Q: The target is the SufBD protein from Eisenbergiella massiliensis.

Target sequence: MKITEEYIREQIQLLYSKDSNTGYAALKELQDASHEDCMVYTHLNEFFDMLENKNSFVRTRGLVLIAENAIWDEKGIIDRFFDSYLQHITDEKPITARQCIKLLPTIAKHKPELIKRMTETLRSADLSCYKESMQPLVKKDIEEALAQIQE

Starting binder: NERERLRERLEYLKLRLKELKKDMKEDAKEIKEQYKEEKKEAKEGKDKDEEEENEGGFSDEELEGLLQEFAGYYQPEIKEIERQIEEVERQQ

This is the structural model for those sequences.
């Protein structure tokens, strides 16, 4: 069965579901479609809108789809709105921040012009707002991301 | 020599996999705490608490879904490390 634009729009609406079985299933469908062609990429602006959602798992799903579609971003939409992505390096929820950081090497692979900005933000991140049990985990993620970006 | 480098690579990869699995456990604890806080804040009426089973703290399908979603974000990294371990073992 071929993936249609209508099916993509339906899956995007499911990304907002409070039910993770529904929302994460939609994310996996959109990730698979993103590996095939640029149809999902045409909705990139909405994935940036998702980064402002109150639900941290919705924000995480948006971060994943932005990174997965960096390969298609010839128009430079990610470049233009990259500050919106980078602010989630210190997302209110440390679980979302960790995913934001872990995805940066994927973006760097397709967007070498963004490496300086992401590196500067990673090195200057203030982790003091997280509880002490989470700070070393986020710090380790930053160190690993910096190492992978330099490769 | 080559045997020594392969042995050191294998030890490094296995350590990384162990540390990654430990990270997953810590994130699961954080997700559970976040979920409990969200549930507590949503409860203005105490009537629902009196009706809920204590045993059902982990039987909530919403929490189980969150834990599964988060574990899923680690799978590509786990699979890549496991692939590299298999490759090194073949060279030995």
């Amino acid at each position: 069965m071929k993936i249609t634009e209508e099916y993509i729009r339906e899956q995007i609406q499911l990304l907002y579901s409070k039910d993770s079985n529904t929302g994460y299933a939609a994310l996996k469908e959109l990730q698979d479609a993103s590996h095939e062609d640029c149809m999902v990429y045409t909705h990139l602006n909405e994935f940036f809108d998702m980064l402002e959602n109150k639900n941290s798992f919705v924000r995480t799903r948006g971060l994943v789809l932005i990174a997965e579609n960096a390969i298609w971003d010839e128009k430079g939409i990610i470049d233009r709105f990259f500050d919106s992505y980078l602010q989630h390096i210190t997302d209110e929820k440390p679980i979302t921040a960790r995913q934001c950081i872990k995805l940066l090497p994927t973006i760097a692979k397709h967007k070498p012009e963004l490496i300086k900005r992401m590196t500067e933000t990673l090195r200057s991140a203030d982790l003091s707002c997280y509880k002490e049990s989470m700070q070393p985990l986020v710090k380790k993620d930053i160190e690993e991301a910096l190492a992978q970006i330099q490769e | 020599n080559e045997r020594e480098r392969l042995r050191e690579r294998l030890e490094y990869l296995k350590l990384r996999l162990k540390e990654l699995k430990k990270d997953m456990k810590e994130d699961a604890k954080e997700i559970k705490e976040q979920y409990k806080e969200e549930k507590k804040e949503a409860k203005e009426g105490k009537d629902k608490d009196e009706e809920e089973e204590n045993e059902g703290g982990f039987s909530d399908e919403e929490l189980e879904g969150l834990l599964q979603e988060f574990a899923g974000y680690y799978q590509p990294e786990i699979k890549e490390i496991e692939r590299q371990i298999e490759e090194v073992e073949r060279q030995q």

A: All structures and outcomes here are model predictions, and experiments might show otherwise.

Q: Would Tyr73→Leu, in the binder's third helix, be a predicted gain or loss for binding?

A: A large loss. Tyr73 lies against target Tyr24, Leu27, Thr60 and Gln99, whereas leucine meets only target Lys102 in a shifted pose. The broad ring may help hold this parent sequence in position.

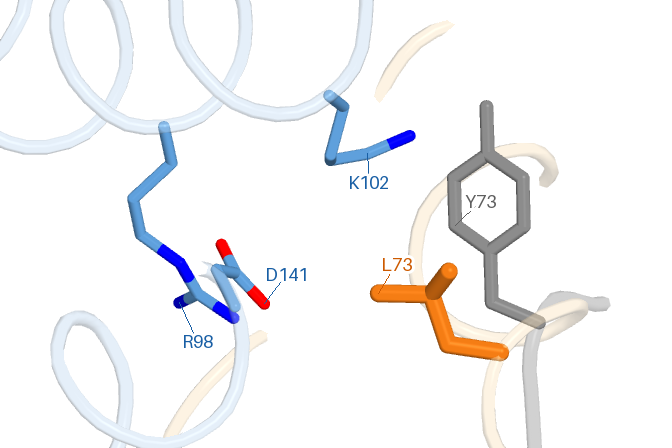
Tyr73→Leu near target Arg98, Lys102 and Asp141, with the old side chain gray, the new one orange and target residues blue. Each close-up shows one of several predicted models, with close polar atoms joined by dashes; the text goes by what most predictions agree on, which may be fewer bonds.

Q: What would you expect from Glu30→Arg, in the first helix?

A: Expect much weaker binding. Glu30 rests against target Pro94, Ile95 and Met134 and forms a salt bridge with target Lys131. Arginine could repel that lysine, but the variant's placement is too uncertain to assign contacts.

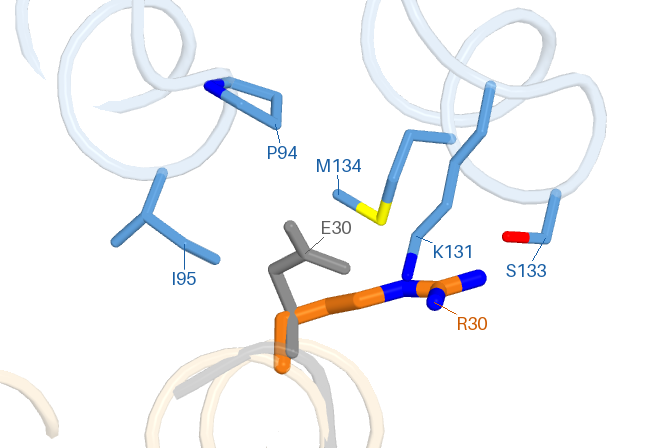
Glu30→Arg overlaid on the parent pose, near target Pro94, Ile95, Lys131 and Met134.

Q: What does Gly65→Ile, in the third helix, do to predicted affinity?

A: Reduces it sharply. Glycine only grazes target Ser20 and Asn21. Isoleucine presses against target Asn21 and Tyr24, but the binder moves, breaking the salt bridge from its Asp23 to target Lys140. The added bulk probably doesn't fit the original pose.

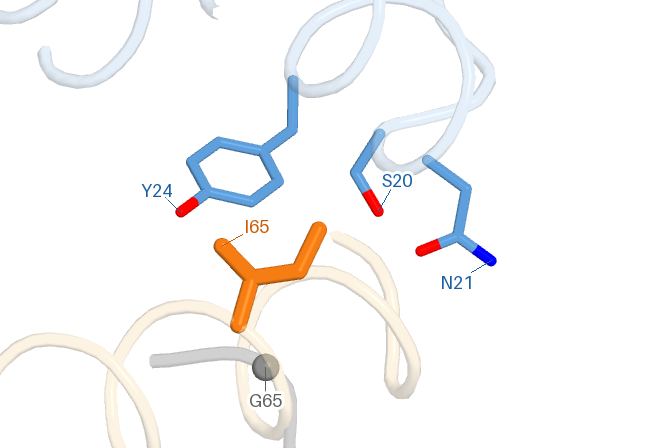
Gly65→Ile beside target Ser20, Asn21 and Tyr24.

Q: Suppose Glu19→Gly were present in the first helix. Would the predicted binding be poorer?

A: Yes, poorer. Glu19 just brushes target Lys140, and glycine makes no lasting contact. The pose shifts, and binder Asp27 leaves target Ile95. With so little direct contact at stake, glycine's tendency to loosen helices is a plausible cause.

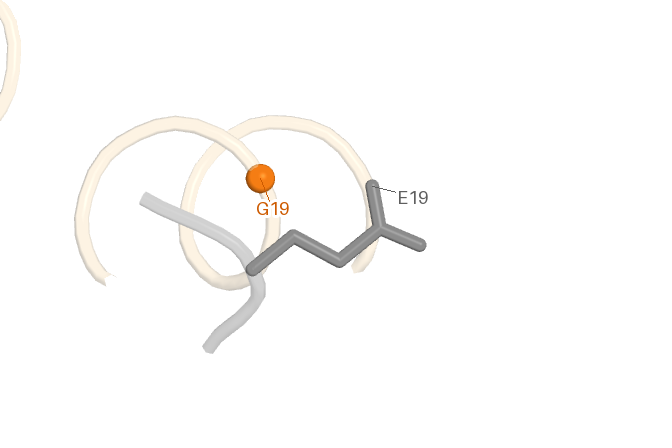
Glu19→Gly, with no target residue near enough to draw.

Q: Is Glu30→Gln a gain or a loss in the model?

A: A large loss. Glutamine keeps the contact with target Met134 but gives up Pro94, Ile95 and the Lys131 salt bridge. It is nearly glutamate's shape, so this variant and the arginine one together suggest that the negative charge matters.

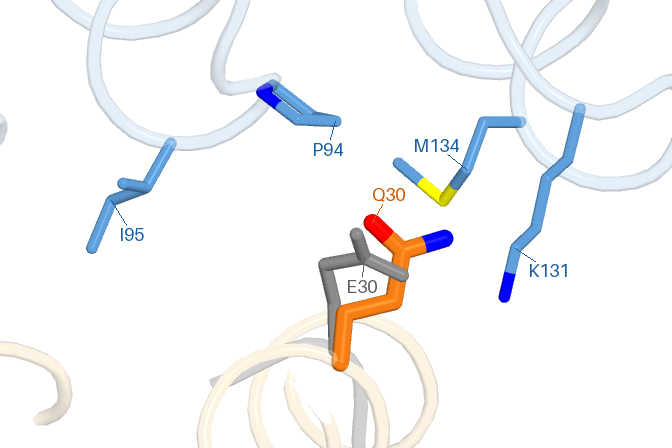
Glu30→Gln with target Pro94, Ile95, Lys131 and Met134.

Q: What should I expect from Leu66→Phe, in the third helix?

A: Weaker binding, likely. Leu66 sits against target Phe57, while phenylalanine meets target Ile95 and Gln99 in a different pose. The rigid ring may be hard to accommodate where leucine sat.

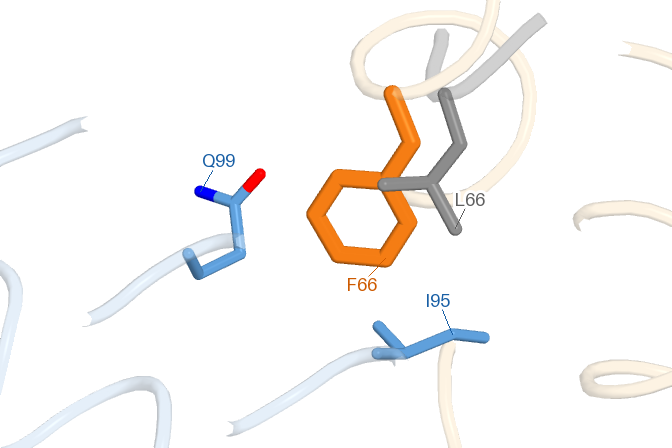
Leu66→Phe beside target Ile95 and Gln99.

Q: How does Glu69→Ala, in the same helix, affect computed affinity?

A: Leaves it about the same. Glu69 hydrogen-bonds to target Ser20, leans on Tyr24 and pairs with Arg61. Alanine instead makes a backbone hydrogen bond to target Lys102 in another pose, so the tie doesn't show that the old contacts are dispensable. The parent sequence stays.

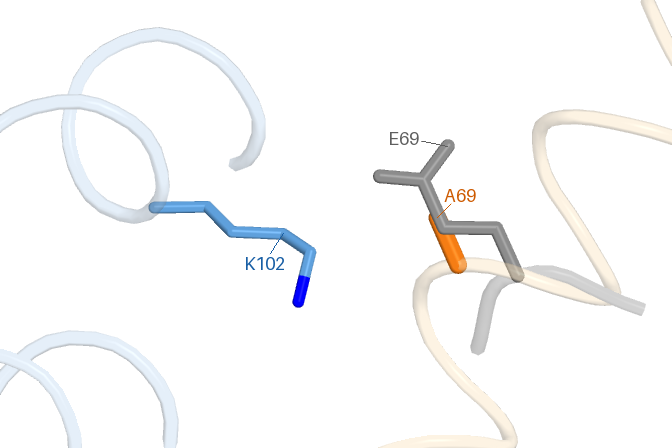
Glu69→Ala beside target Lys102.

Q: With Ile31→Met in the first helix, would the binder be predicted to do worse?

A: Yes, worse. Methionine keeps isoleucine's contact with target Ile95 and reaches Arg98 too. However, the binder shifts, and its Gln34 loses a hydrogen bond to target Ser56. A longer, more flexible side chain may seat this helix less precisely.

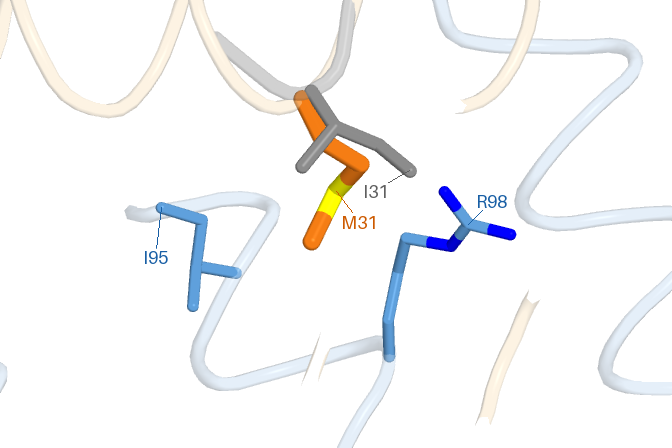
Ile31→Met with target Ile95 and Arg98.

Q: And would Ile31→Leu be a predicted gain or loss?

A: A large loss. Leucine still touches target Ile95, but the pose moves and binder Gln34 separates from target Ser56 and Lys93. Since methionine also falls short, isoleucine's shape, branched next to the backbone, seems to count beyond its hydrophobicity.

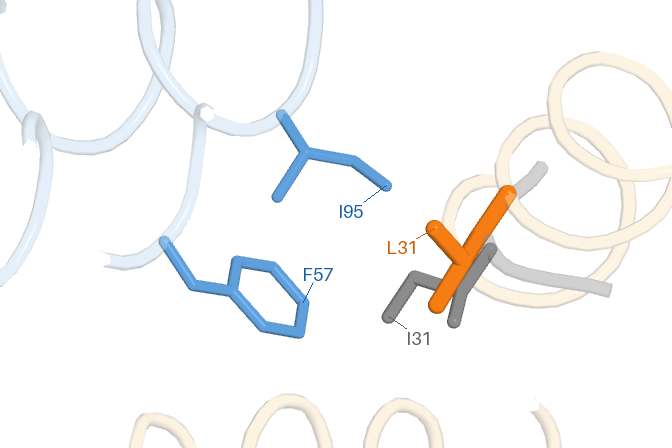
Ile31→Leu with target Phe57 and Ile95.

Q: What would you expect if Glu19→Pro were applied?

A: Expect far weaker binding. Proline loses glutamate's faint contact with target Lys140, and in the shifted pose binder Tyr73 comes away from target Tyr24 and Thr60. Proline cannot donate a backbone hydrogen bond, so, as with glycine, a disturbed helix may be responsible.

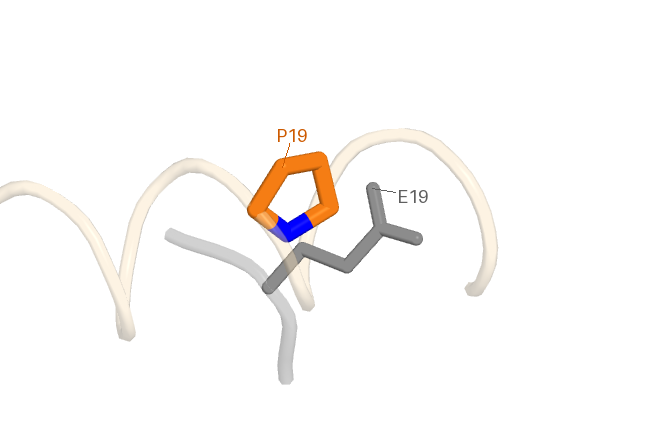
Glu19→Pro, with no target residue within drawing range.

Q: What does Glu33→Trp, in the first helix, do to modelled affinity?

A: Leaves it roughly unchanged, so it isn't kept. Glu33 forms a salt bridge with target Lys131, which tryptophan merely skims. That bridge seems expendable, perhaps because binder Glu30 pairs with the same lysine.

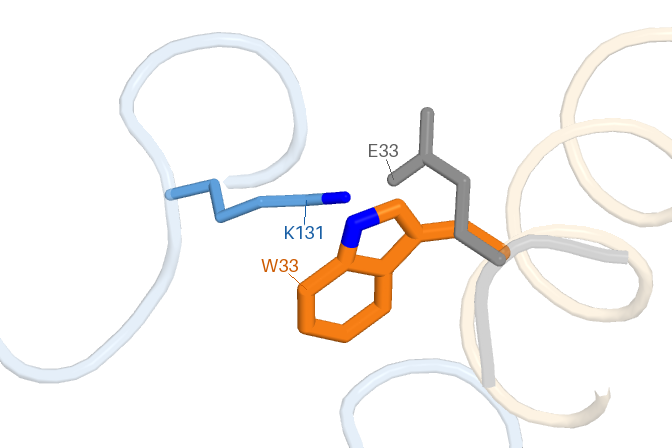
Glu33→Trp beside target Lys131.

Q: Suppose the substitution is Leu66→Ile. Is predicted binding poorer?

A: Yes, poorer. Isoleucine touches target Phe57 as leucine does, and binder Glu69 now reaches that ring too, but binder Asp27 loses target Ile95. The contacts don't settle the cause, though branching next to the backbone may suit this helix position badly.

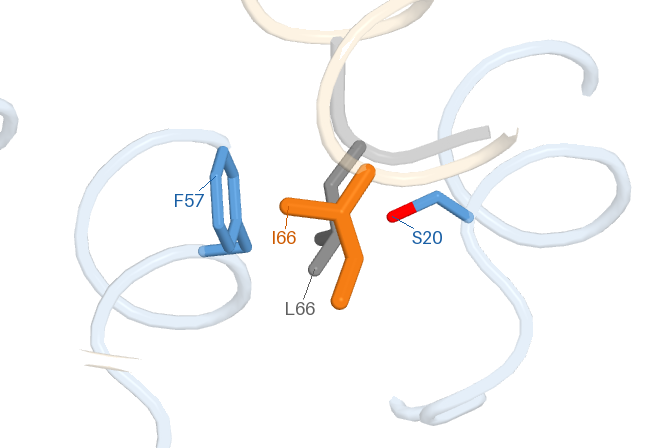
Leu66→Ile with target Ser20 and Phe57.

Q: Would Phe70→Lys, in the third helix, count as a computed gain or loss?

A: A large loss. Phe70 lies against target Ile95, while lysine finds no stable partner. The binder shifts, its Asp23 losing target Lys140 and its Gln34 losing target Ser56. A positive charge is probably a poor replacement for a ring beside that hydrophobic residue.

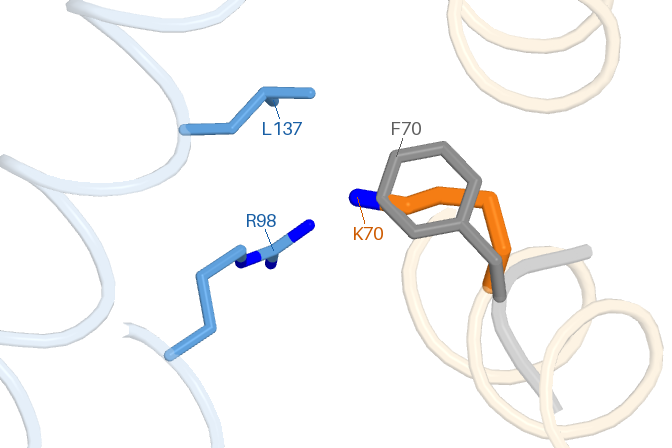
Phe70→Lys near target Arg98 and Leu137.

Q: What do you expect of Leu66→Gln?

A: Stronger binding, probably, and this variant becomes the parent sequence. Glutamine keeps the contact with target Phe57. Elsewhere, binder Glu69 joins it there, the backbone of binder Gly72 hydrogen-bonds to target Tyr24, and binder Tyr74 meets target Lys102. A slim, flexible side chain may let the helix settle better than leucine, isoleucine or phenylalanine does.

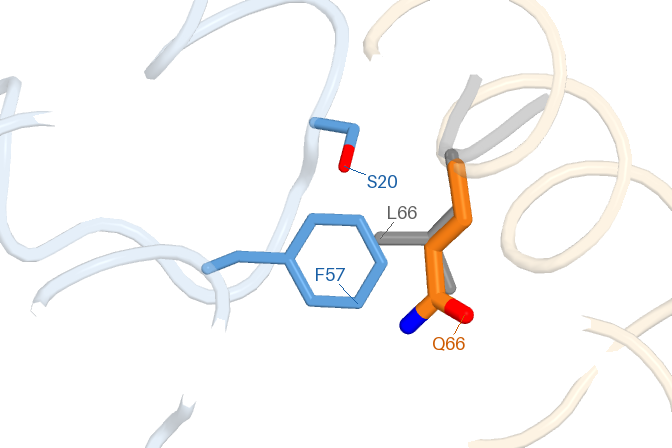
Leu66→Gln with target Ser20 and Phe57.

Q: On that parent sequence, what does Glu26→Ile, in the first helix, do to predicted affinity?

A: Raises it, and the substitution is carried forward. Both side chains rest on target Leu137, but isoleucine offers a nonpolar surface that plausibly suits leucine better than a charged group does. A salt bridge from binder Glu77 to target Lys102, seen in the starting design, also reappears.

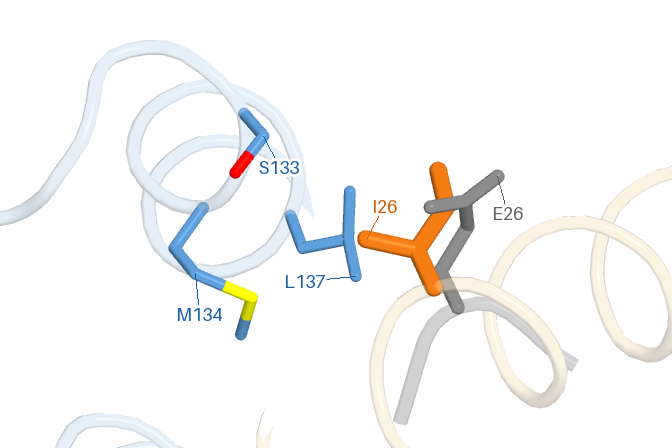
Glu26→Ile with target Ser133, Met134 and Leu137.

Q: Suppose Tyr73→Leu were made now. Would the binder be poorer in the model?

A: No, about as good as before, and the parent sequence stays. Leucine keeps target Tyr24 and Gln99 but loses Leu27, Thr60 and Val64. Binder Glu62 replaces Glu69 in hydrogen-bonding to target Ser20. The same substitution was very costly earlier, so the two adopted changes may make the pose less dependent on the ring.

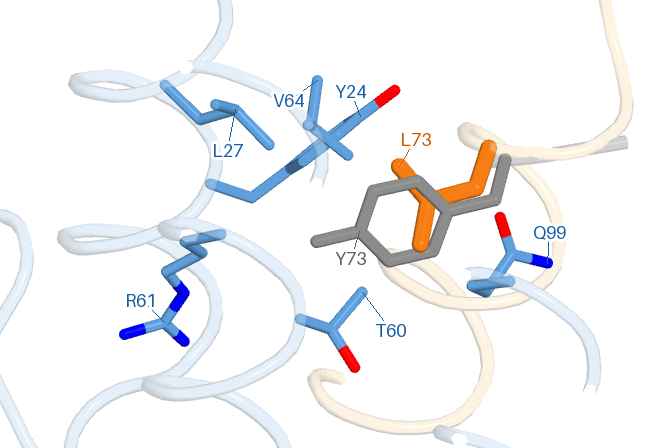
Tyr73→Leu among target Tyr24, Leu27, Thr60, Val64 and Gln99.

Q: Which design comes out best overall?

A: The one carrying Glu26→Ile/Leu66→Gln, which has a confidently modelled interface and is predicted to bind better than the starting design.

Final binder: NERERLRERLEYLKLRLKELKKDMKIDAKEIKEQYKEEKKEAKEGKDKDEEEENEGGFSDEELEGQLQEFAGYYQPEIKEIERQIEEVERQQ

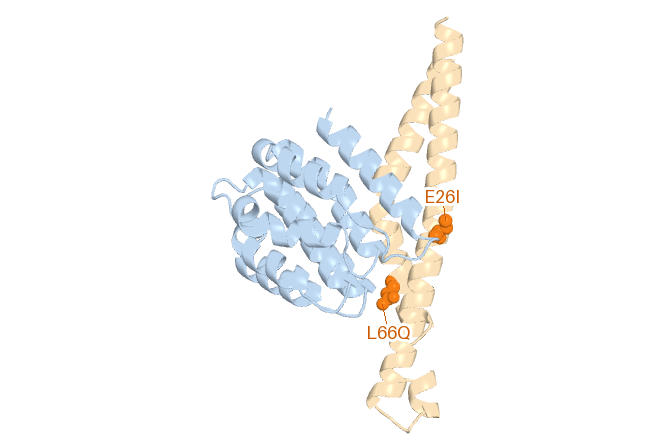
The final complex, with the target pale blue, the binder pale orange and the Glu26→Ile/Leu66→Gln side chains as orange spheres.

Q: What does this target want from a binder?

A: The predictions favor two helices that combine closely fitted packing with acidic side chains facing the target's positive charges. On the binder's first helix, that means a negative charge at position 30 for target Lys131, isoleucine at 31 against target Ile95, and a nonpolar residue at 26 against target Leu137. Binder Asp23, Asp27 and Gln34 add polar links to target Lys140, Arg98 and Ser56 respectively, though none is varied here. Position 33 looks more forgiving.

On the third helix, the predictions favor glycine over isoleucine at 65 and a slender glutamine at 66 beside target Phe57. Phenylalanine beats lysine at 70, although it has no clear target contact in the final model. Tyrosine at 73 covers the patch around target Tyr24 and is the safer choice, since leucine matches it only in the improved binder. Binder Glu69, Tyr74 and Glu77 complete this side, reaching target Arg61, Arg98 and Lys102 respectively.

The predictions argue against removing or reversing the charge at binder position 30, adding bulk at 65, using phenylalanine or isoleucine at 66, and putting glycine or proline at 19. Even a conservative swap at 31 is risky, because a side chain can keep its own contact while the binder loses others nearby.